The target surface under this binder is a greasy patch with a charged and polar rim. The patch lies mostly on helices, and a loop rich in polar residues and prolines runs along one edge. The target is a bacterial dinitrogenase iron-molybdenum cofactor biosynthesis domain-containing protein, and the binder is a nanobody, a single antibody domain that makes contact mainly through three loops, CDR1 to CDR3.

Target sequence: MRFAVPITDGKVSTHFGHCSHFALFDVDEATKAIVGREVIPSPGHQPGFLPAWLAEEGVSVVIASGMGSRARAIFNENHIEVVIGALGDDPEKVVLDYMKGELTTGDNICDH
Starting binder sequence: EVQLVESGGGLVQPGGSLRLSCAASGRTDSILELGWFRQAPGKGRELVASIEVADDETYYPDSVEGRFTISRDNAKRMVYLQMNSLRAEDTAVYYCAALVRTDSGPLKIYWGQGTQVTVSS

The predicted pose of the binder on its target:
Amino acid sequence: MRFAVPITDGKVSTHFGHCSHFALFDVDEATKAIVGREVIPSPGHQPGFLPAWLAEEGVSVVIASGMGSRARAIFNENHIEVVIGALGDDPEKVVLDYMKGELTTGDNICDH
Amino acid sequence: EVQLVESGGGLVQPGGSLRLSCAASGRTDSILELGWFRQAPGKGRELVASIEVADDETYYPDSVEGRFTISRDNAKRMVYLQMNSLRAEDTAVYYCAALVRTDSGPLKIYWGQGTQVTVSS
């Protein structure tokens, strides 16, 4: 399964659509281990194109501290799980904590 | 299926202007958004303009805002990119893109073949 985490300066971004890059992680579901890592530039902020672009990259889960309602709807239309309100700033740790059922989440900061 | 064909690329001096055109054909009634992306050698593809078909709402990243303008002519099934005040860093292959809702559910992006824009003195 492939995770995408929006990052800025190597840390989890506060807003999905305004990040500079995405950290991509390939995870073995049986071992819960990261088996691949990639950092790709964001193609830019646009609520329609950006989620569709990530879906074509093979992303199955997005973990972010905040995400707008339009982007969430498009991920849902493409059968991508969206985890909102992630509180950590280390993208790898956030993915590993999610796989263990230990990820702490708060409010969606983009709904305010 | 949607097909996109770009034209209007070329060589231009810094400070110059170009207008790119994109002809859309096929099942164009399923297009939700149209856009222009660019890709410089060794870099990722980046969005430079988009327009929502339903209400003509536009988006531009900071790097081109005020210099680039997307427009469309629905009757002619054309989308345009007016590029003004061109800089060397605008040198790239420019792609027309269409965001389409498929019959099976997922949204899909259709791409044109690209047209080269070179900004050089």

Residues are numbered sequentially along each chain, not by an antibody scheme. No binding has been measured here: structures and outcomes alike are computed estimates, drawn from predicted interfaces.

In the starting model, the target's F49 is the hub. Binder residues E33 (CDR1), F37 (framework), S50 (CDR2), and A97, L99 and I109 (CDR3) all touch it. I109 also reaches the target's A52, W53 and E56, and its backbone hydrogen-bonds to E56. L107 lies against the target's I74, its backbone hydrogen-bonding to N78, while P106 touches N78. Around the rim, the binder's E52 pairs with the target's R70 and its R101 with the target's E77. Y59 hydrogen-bonds to the backbone of the target's H45, E33 hydrogen-bonds to Q46, and L47 makes a backbone-to-backbone hydrogen bond with P43. This design is the first baseline.

## Variant 1: L107S + I109R

Two greasy CDR3 residues become polar: leucine to serine at 107, isoleucine to arginine at 109. The pair is predicted to bind far worse, and the baseline stands. In the baseline, L107 covers the target's I74, and I109 sits among F49, A52, W53 and E56. The variant's model is too uncertain for its new contacts to be read. Losing two hydrophobic side chains from a greasy surface probably hurts, but the shares of the two substitutions cannot be separated.

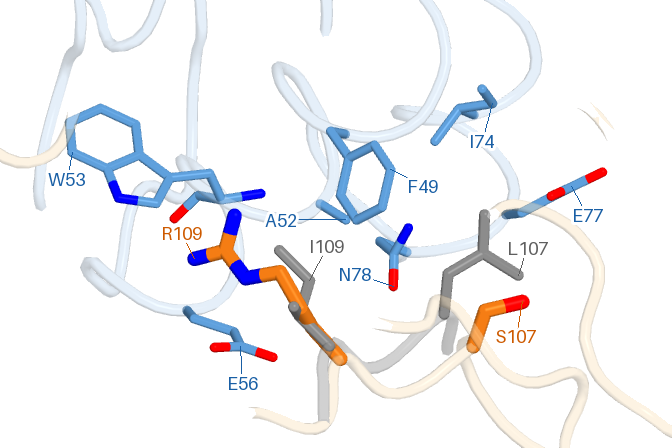
Close-up of I109R + L107S laid onto the earlier design's pose, with old side chains gray, new ones orange, and the target's F49, A52, W53, E56, I74, E77 and N78 blue. Throughout, dashed lines are the polar contacts of just the one model drawn; only those that persist from model to model count as bonds in the text.

## Variant 2: P106I + L107Y

Neighboring CDR3 positions change together, proline to isoleucine at 106 and leucine to tyrosine at 107. The variant comes out ahead in the prediction and becomes the new baseline. I106 still touches the target's N78, as P106 did. Y107 keeps the contact with I74 and the backbone hydrogen bond to N78, and adds contact with E77. The larger aromatic side chain may simply cover more of the target, though the two substitutions are not tested apart.

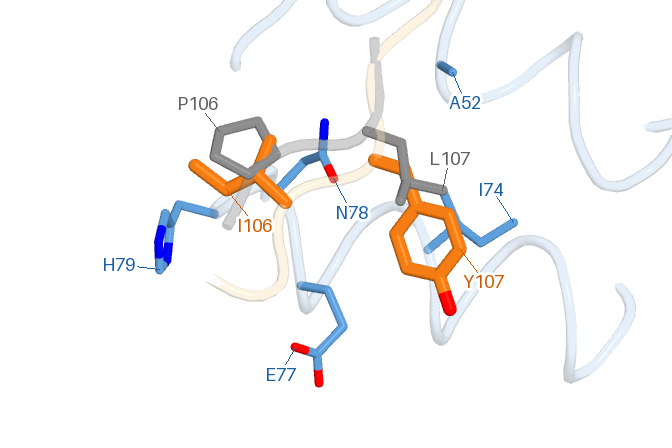
Close-up of L107Y + P106I beside the target's A52, I74, E77, N78 and H79.

## Variant 3: Y59F + L99I

In CDR2, tyrosine 59 loses its hydroxyl by becoming phenylalanine; in CDR3, leucine 99 becomes its isomer isoleucine. Predicted affinity decreases, so the baseline is unchanged. Y59 had hydrogen-bonded to the backbone of the target's H45 and rested against that residue; F59 cannot make the bond and only grazes H45. I99 still meets G48 and F49, while I109 loses its contact with E56. The missing hydrogen bond is a likely contributor, but L99I may matter too.

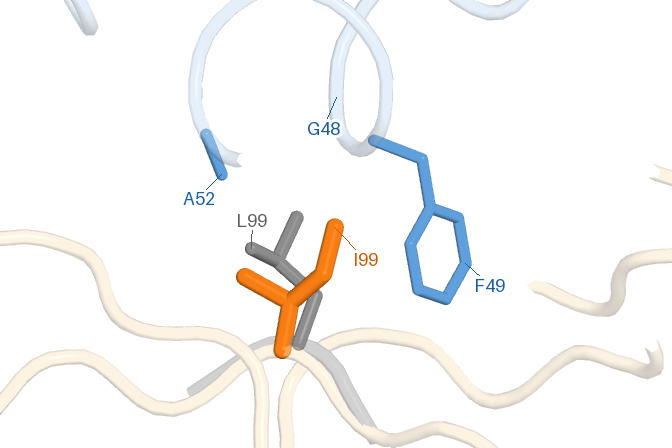
Close-up of L99I beside the target's G48, F49 and A52.

## Variant 4: L99Y

Leucine 99, in CDR3, is replaced by the larger, aromatic tyrosine. The variant is predicted to bind far worse and is not carried forward. In the baseline, L99 lies against the target's G48 and F49. With tyrosine, the prediction does not settle on a dependable arrangement, so no replacement contacts can be named. A plausible reading is that the space beside G48 and F49 does not easily take a bulkier side chain.

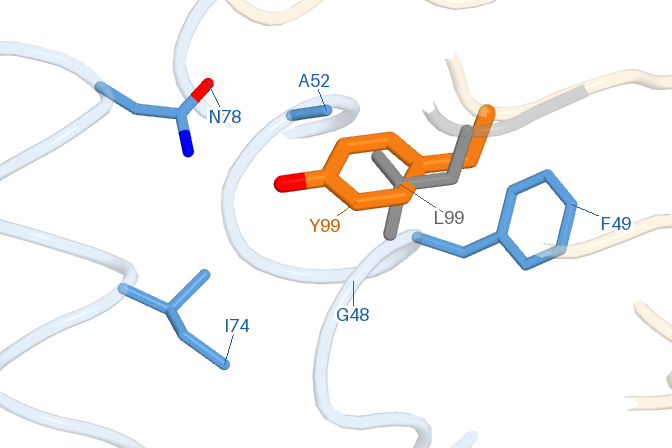
Close-up of L99Y beside the target's G48, F49, A52, I74 and N78.

## Variant 5: L34V

Leucine 34, in CDR1, is trimmed to valine, which is still hydrophobic but slightly smaller. It comes out ahead in the prediction, and V34 joins the baseline. Neither side chain does more than skim the target's F49. The one recorded gain is elsewhere, where the binder's framework residue F37 now touches the target's P43. The smaller side chain may let its surroundings settle better, but the direct contacts give little explanation.

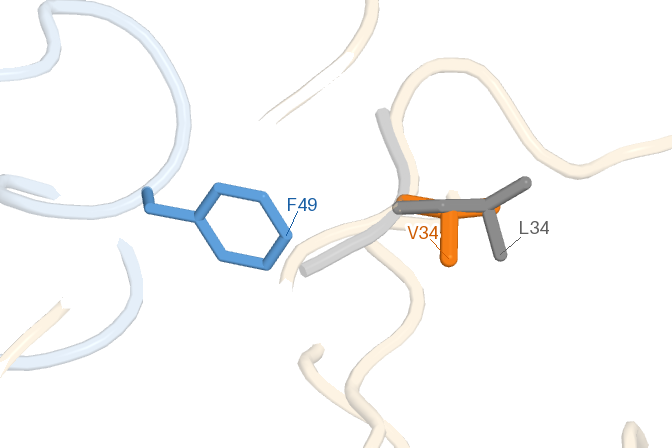
Close-up of L34V beside the target's F49.

## Variant 6: L99W

Position 99 is tested again, this time with tryptophan, the largest side chain. Predicted affinity decreases sharply, and the baseline keeps L99. That leucine touches the target's G48 and F49, whereas the tryptophan model gives no trustworthy placement. As with tyrosine, excess size is the simplest inference: more aromatic surface is no advantage if it does not fit.

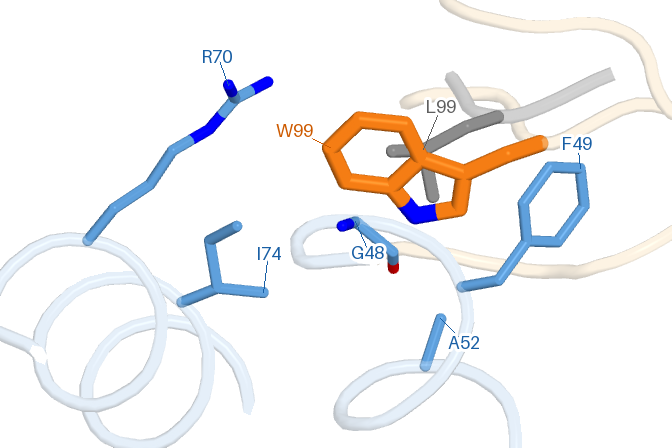
Close-up of L99W beside the target's G48, F49, A52, R70 and I74.

## Variant 7: Y59F + I109L

Y59F returns, now with I109L, a swap between two greasy side chains of equal size but different shape. The variant comes out behind in the prediction, and the baseline is retained. L109 keeps the contacts with the target's F49, A52 and W53. F59 still rests against H45 but loses the hydrogen bond to its backbone, and the binder's A97 loses touch with F49. The lost hydrogen bond again offers a reasonable explanation, though not an isolated one.

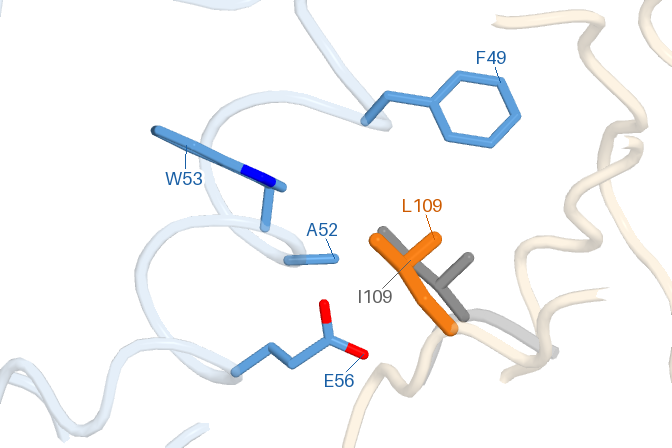
Close-up of I109L beside the target's F49, A52, W53 and E56.

## Variant 8: V34D + I106Y

The small hydrophobic V34 in CDR1 becomes a negatively charged aspartate, and I106 in CDR3 becomes tyrosine. Together they are predicted to bind worse, so neither is kept. The listed contacts hardly move: position 34 still only skims the target's F49, and position 106 still touches N78. A charge placed near greasy F49 could be costly, but the contacts themselves do not explain the drop or assign it to either substitution.

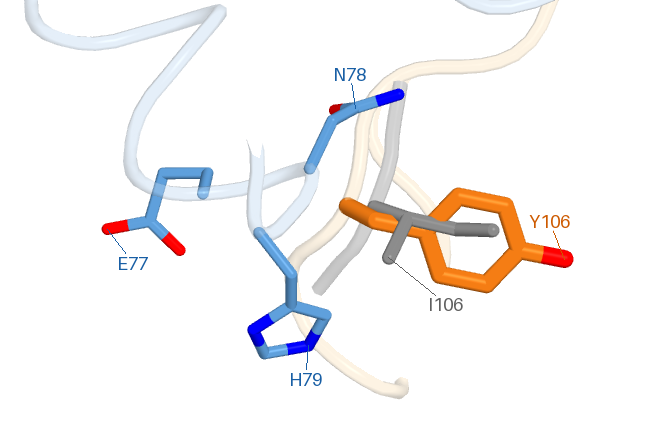
Close-up of I106Y beside the target's E77, N78 and H79.

## Variant 9: G35V + I109Y

Glycine 35, in CDR1, gains a branched side chain as valine, while I109 in CDR3 becomes the larger tyrosine. The variant is predicted to bind far worse, leaving the baseline in place. G35 lies just at the edge of the target's F49, and I109 fills the area around F49, A52 and W53. No reliable new arrangement emerges. Both substitutions add bulk near F49, so crowding is a fair suspicion, but the blame cannot be divided.

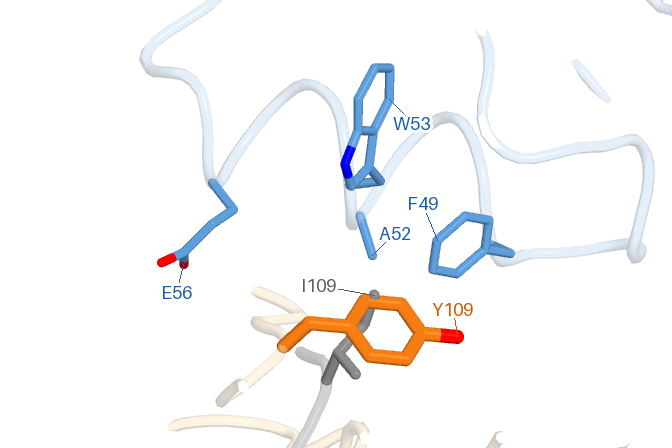
Close-up of I109Y beside the target's F49, A52, W53 and E56.

## Variant 10: I109R

Arginine now replaces I109 on its own, putting a long, positively charged side chain in CDR3. Predicted affinity decreases greatly, and isoleucine stays. R109 does find partners: it touches the target's F49, A52, W53 and E56, forms a salt bridge with E56, and its backbone hydrogen-bonds to E56. Elsewhere, however, E33 loses its hydrogen bond to Q46, and L47 loses its backbone bond with P43. The new salt bridge apparently does not repay the cost of a charge in a greasy site and the disruption around it.

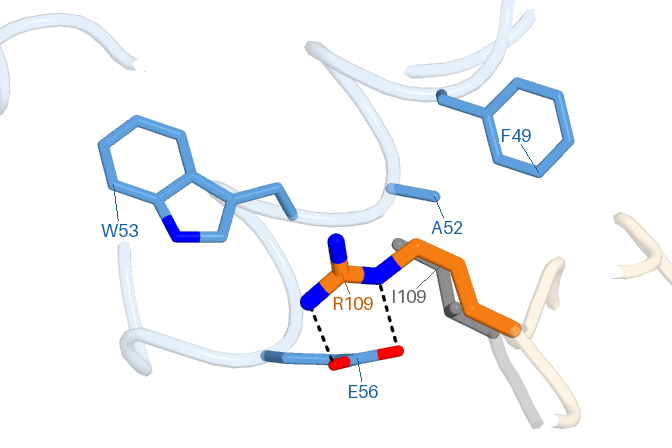
Close-up of I109R beside the target's F49, A52, W53 and E56.

## Variant 11: R101S

Arginine 101, in CDR3, becomes serine, which is short and uncharged. The variant is predicted to bind worse, so R101 remains in the baseline. The arginine had formed a salt bridge with the target's E77; S101 has no lasting contact with the target. Losing that pairing of opposite charges is the likely reason.

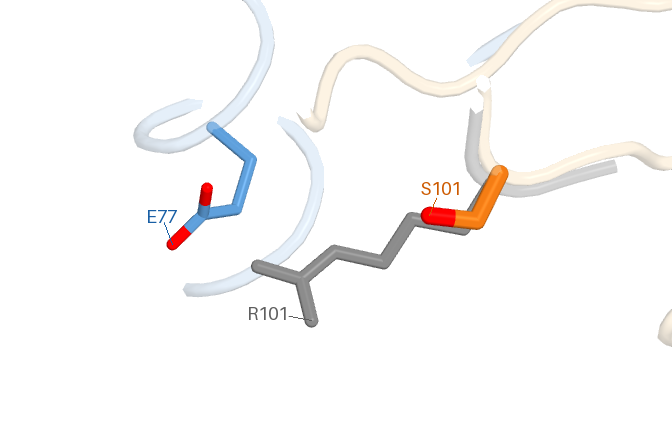
Close-up of R101S beside the target's E77.

## Variant 12: Y107Q

Tyrosine 107, in CDR3, is exchanged for glutamine, which is polar and not aromatic. It falls far behind in the prediction, and tyrosine is retained. Q107 hydrogen-bonds to the target's E77, and its backbone still hydrogen-bonds to N78, but the contact with I74 is gone. Nearby, I106 shifts from N78 to H79, and W111 gives up a hydrogen bond to E56 while I109's backbone gains one. The likely cost is the lost aromatic cover over I74, which a new polar contact does not replace.

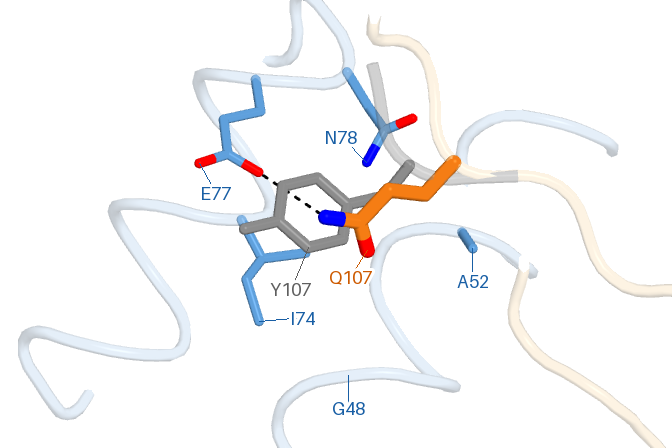
Close-up of Y107Q beside the target's G48, A52, I74, E77 and N78.

## Variant 13: G105A + Y107N

Within CDR3, glycine 105 gains a methyl group as alanine, and Y107 becomes the small, polar asparagine. The pair is predicted to bind far worse; the baseline does not change. A105, like G105, lies only at the fringe of the target's E77. N107 makes just slight contact with A52, E77 and N78, losing both Y107's cover over I74 and its backbone hydrogen bond to N78. The salt bridges from E33 to R70 and from R101 to E77 disappear as well. Asparagine's small size and polarity probably contribute, although G105A is not tested alone.

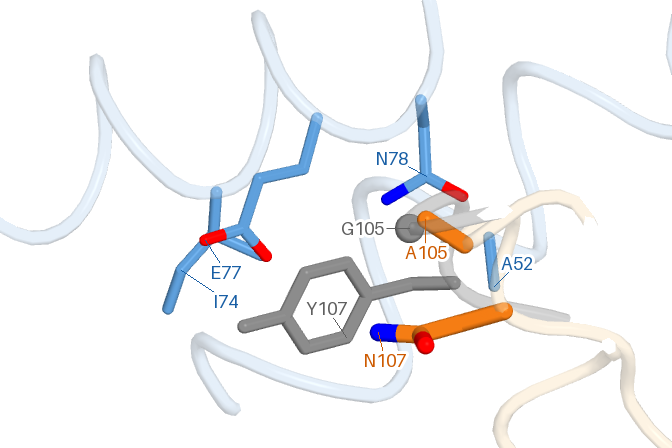
Close-up of Y107N + G105A beside the target's A52, I74, E77 and N78.

## Variant 14: E33D + I106S

In CDR1, glutamate 33 is shortened to aspartate with its charge intact; in CDR3, greasy I106 becomes small, polar serine. The prediction puts the variant level with the baseline, which is kept. D33 preserves E33's hydrogen bond to the target's Q46, contact with F49 and salt bridge with R70. S106 has only slight contact with E77 and N78. Retaining the acid may preserve the important CDR1 interactions, but a gain from one substitution could be hiding a loss from the other.

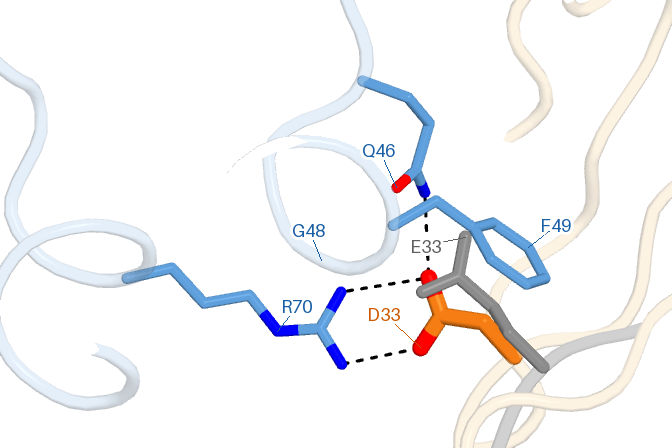
Close-up of E33D beside the target's Q46, G48, F49 and R70.

## Variant 15: G35M

Glycine 35, in CDR1, becomes methionine, a long hydrophobic residue. Predicted affinity falls steeply, and glycine stays. M35 does gain contact with the target's F49, but E33 loses its own contact there along with its salt bridge to R70, and A97 also leaves F49. The added bulk probably displaces neighbors that were already serving the interface.

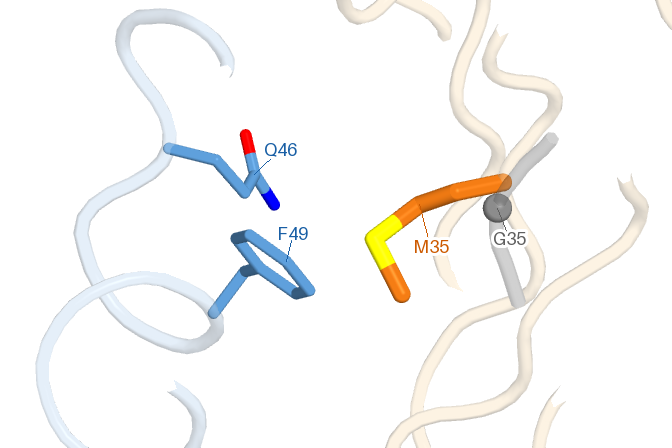
Close-up of G35M beside the target's Q46 and F49.

## Variant 16: E52D

Glutamate 52, in CDR2, becomes aspartate: the same charge on a shorter side chain. Predicted affinity is essentially unchanged, and E52 stays in the baseline. Although E52 forms a salt bridge with the target's R70, D52 only brushes against that residue. The binder's E33 also pairs with R70 in the baseline, which may explain why weakening one acidic partner costs so little.

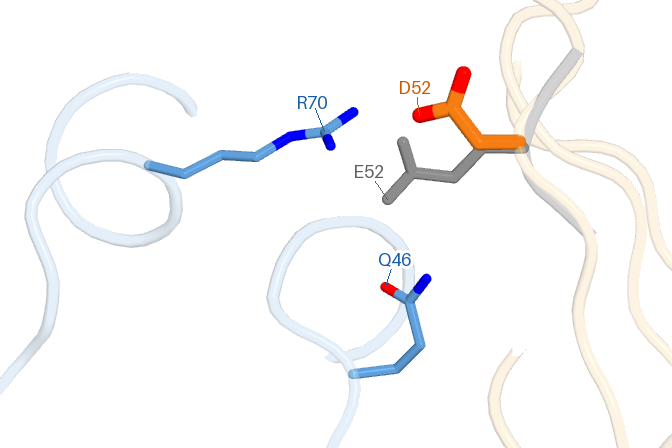
Close-up of E52D beside the target's Q46 and R70.

## Variant 17: D56G + D103R

Aspartate 56 in CDR2 becomes glycine, and aspartate 103 in CDR3 becomes arginine, reversing its charge. The variant is predicted to bind about as well as the baseline, which is left as it was. None of the four residues, old or new, has a lasting contact with the target. Their distance from the interface fits the flat result.

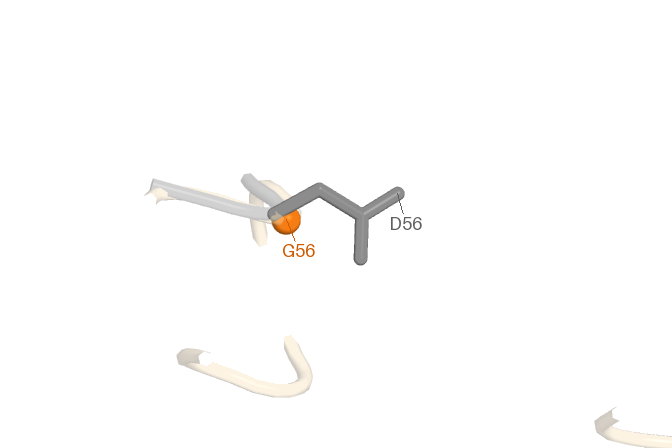
Close-up of D56G, with no target residue near enough to be drawn.

## Variant 18: L99V + R101A

Two CDR3 side chains shrink: leucine to valine at 99, and arginine to uncharged alanine at 101. Together they are predicted to bind far worse, and the baseline holds. L99 had covered the target's G48 and F49, and R101 had paired with E77. The new model is too unsure to show what replaces them. Alanine cannot form the salt bridge, and valine offers less greasy surface; either loss, or both, could contribute.

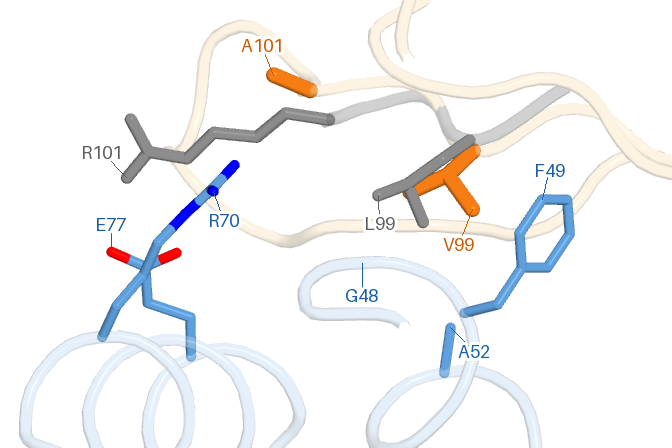
Close-up of L99V + R101A beside the target's G48, F49, A52, R70 and E77.

## Variant 19: L32A + E33D

In CDR1, leucine 32 is cut back to alanine, and E33D returns beside it. The variant is predicted to bind better and replaces the baseline. L32 had no lasting contact with the target, while A32 lies at the edge of R70. D33 keeps the contacts with Q46, F49 and R70. S50 gains a hydrogen bond to Q46, and E52 gains contact with R70, while F37 loses P43 and W111 loses its hydrogen bond to E56. The smaller side chains may let this region fit more closely, but their effects are not separated.

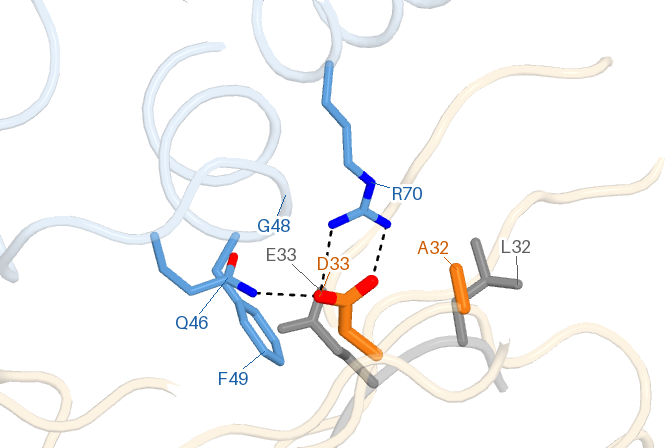
Close-up of E33D + L32A beside the target's Q46, G48, F49 and R70.

## The final design

The last variant is the overall best, predicted to bind far better than the starting design. It carries L32A, E33D, L34V, P106I and L107Y.

Final binder sequence: EVQLVESGGGLVQPGGSLRLSCAASGRTDSIADVGWFRQAPGKGRELVASIEVADDETYYPDSVEGRFTISRDNAKRMVYLQMNSLRAEDTAVYYCAALVRTDSGIYKIYWGQGTQVTVSS

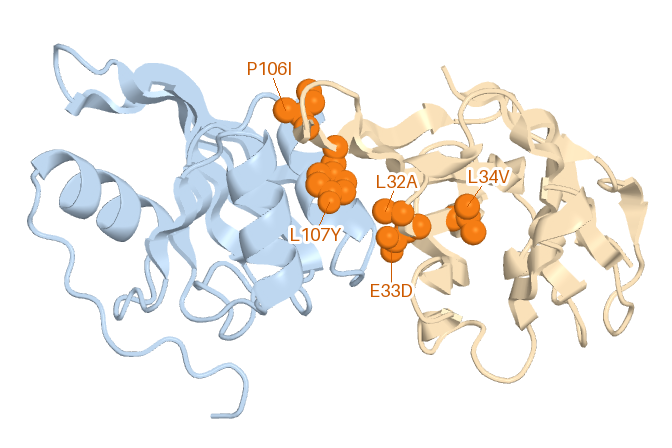
The whole final complex, with the target pale blue, the binder pale orange, and the side chains that differ from the start shown as orange spheres.

## What this target wants from a binder

The predictions favor a snug, greasy center. Around the target's F49, A52 and W53, position 109 is best left as isoleucine: arginine alone is strongly disfavored, while leucine and tyrosine appear only in losing pairs. Position 99 favors leucine against G48 and F49. Tyrosine and tryptophan each do badly there alone, and isoleucine and valine lose in combinations. Glycine suits position 35, where methionine costs a great deal and valine fails alongside another change.

At position 107, a large aromatic side chain that covers I74 and reaches E77 looks best. Glutamine is strongly disfavored, and asparagine and serine fail in pairs. Position 106 seems more tolerant, since isoleucine belongs to a winning pair and serine to a neutral one.

The rim favors matched charge. An acid at 33 serves Q46 and R70, with aspartate at least tolerated and part of the last gain. Position 52 accepts either acid. Arginine at 101 is worth keeping opposite E77, although that salt bridge is absent from the final model's main contacts. Tyrosine at 59 is the cautious choice, because phenylalanine appears only in losing pairs. Small hydrophobic residues suit positions 32 and 34, with the evidence clearer for valine at 34 than for alanine at 32.

What to avoid is polarity or charge in the greasy center, and extra bulk beside F49. A new contact is not enough by itself: R109, Q107 and M35 each gain one, yet all are predicted to bind far worse.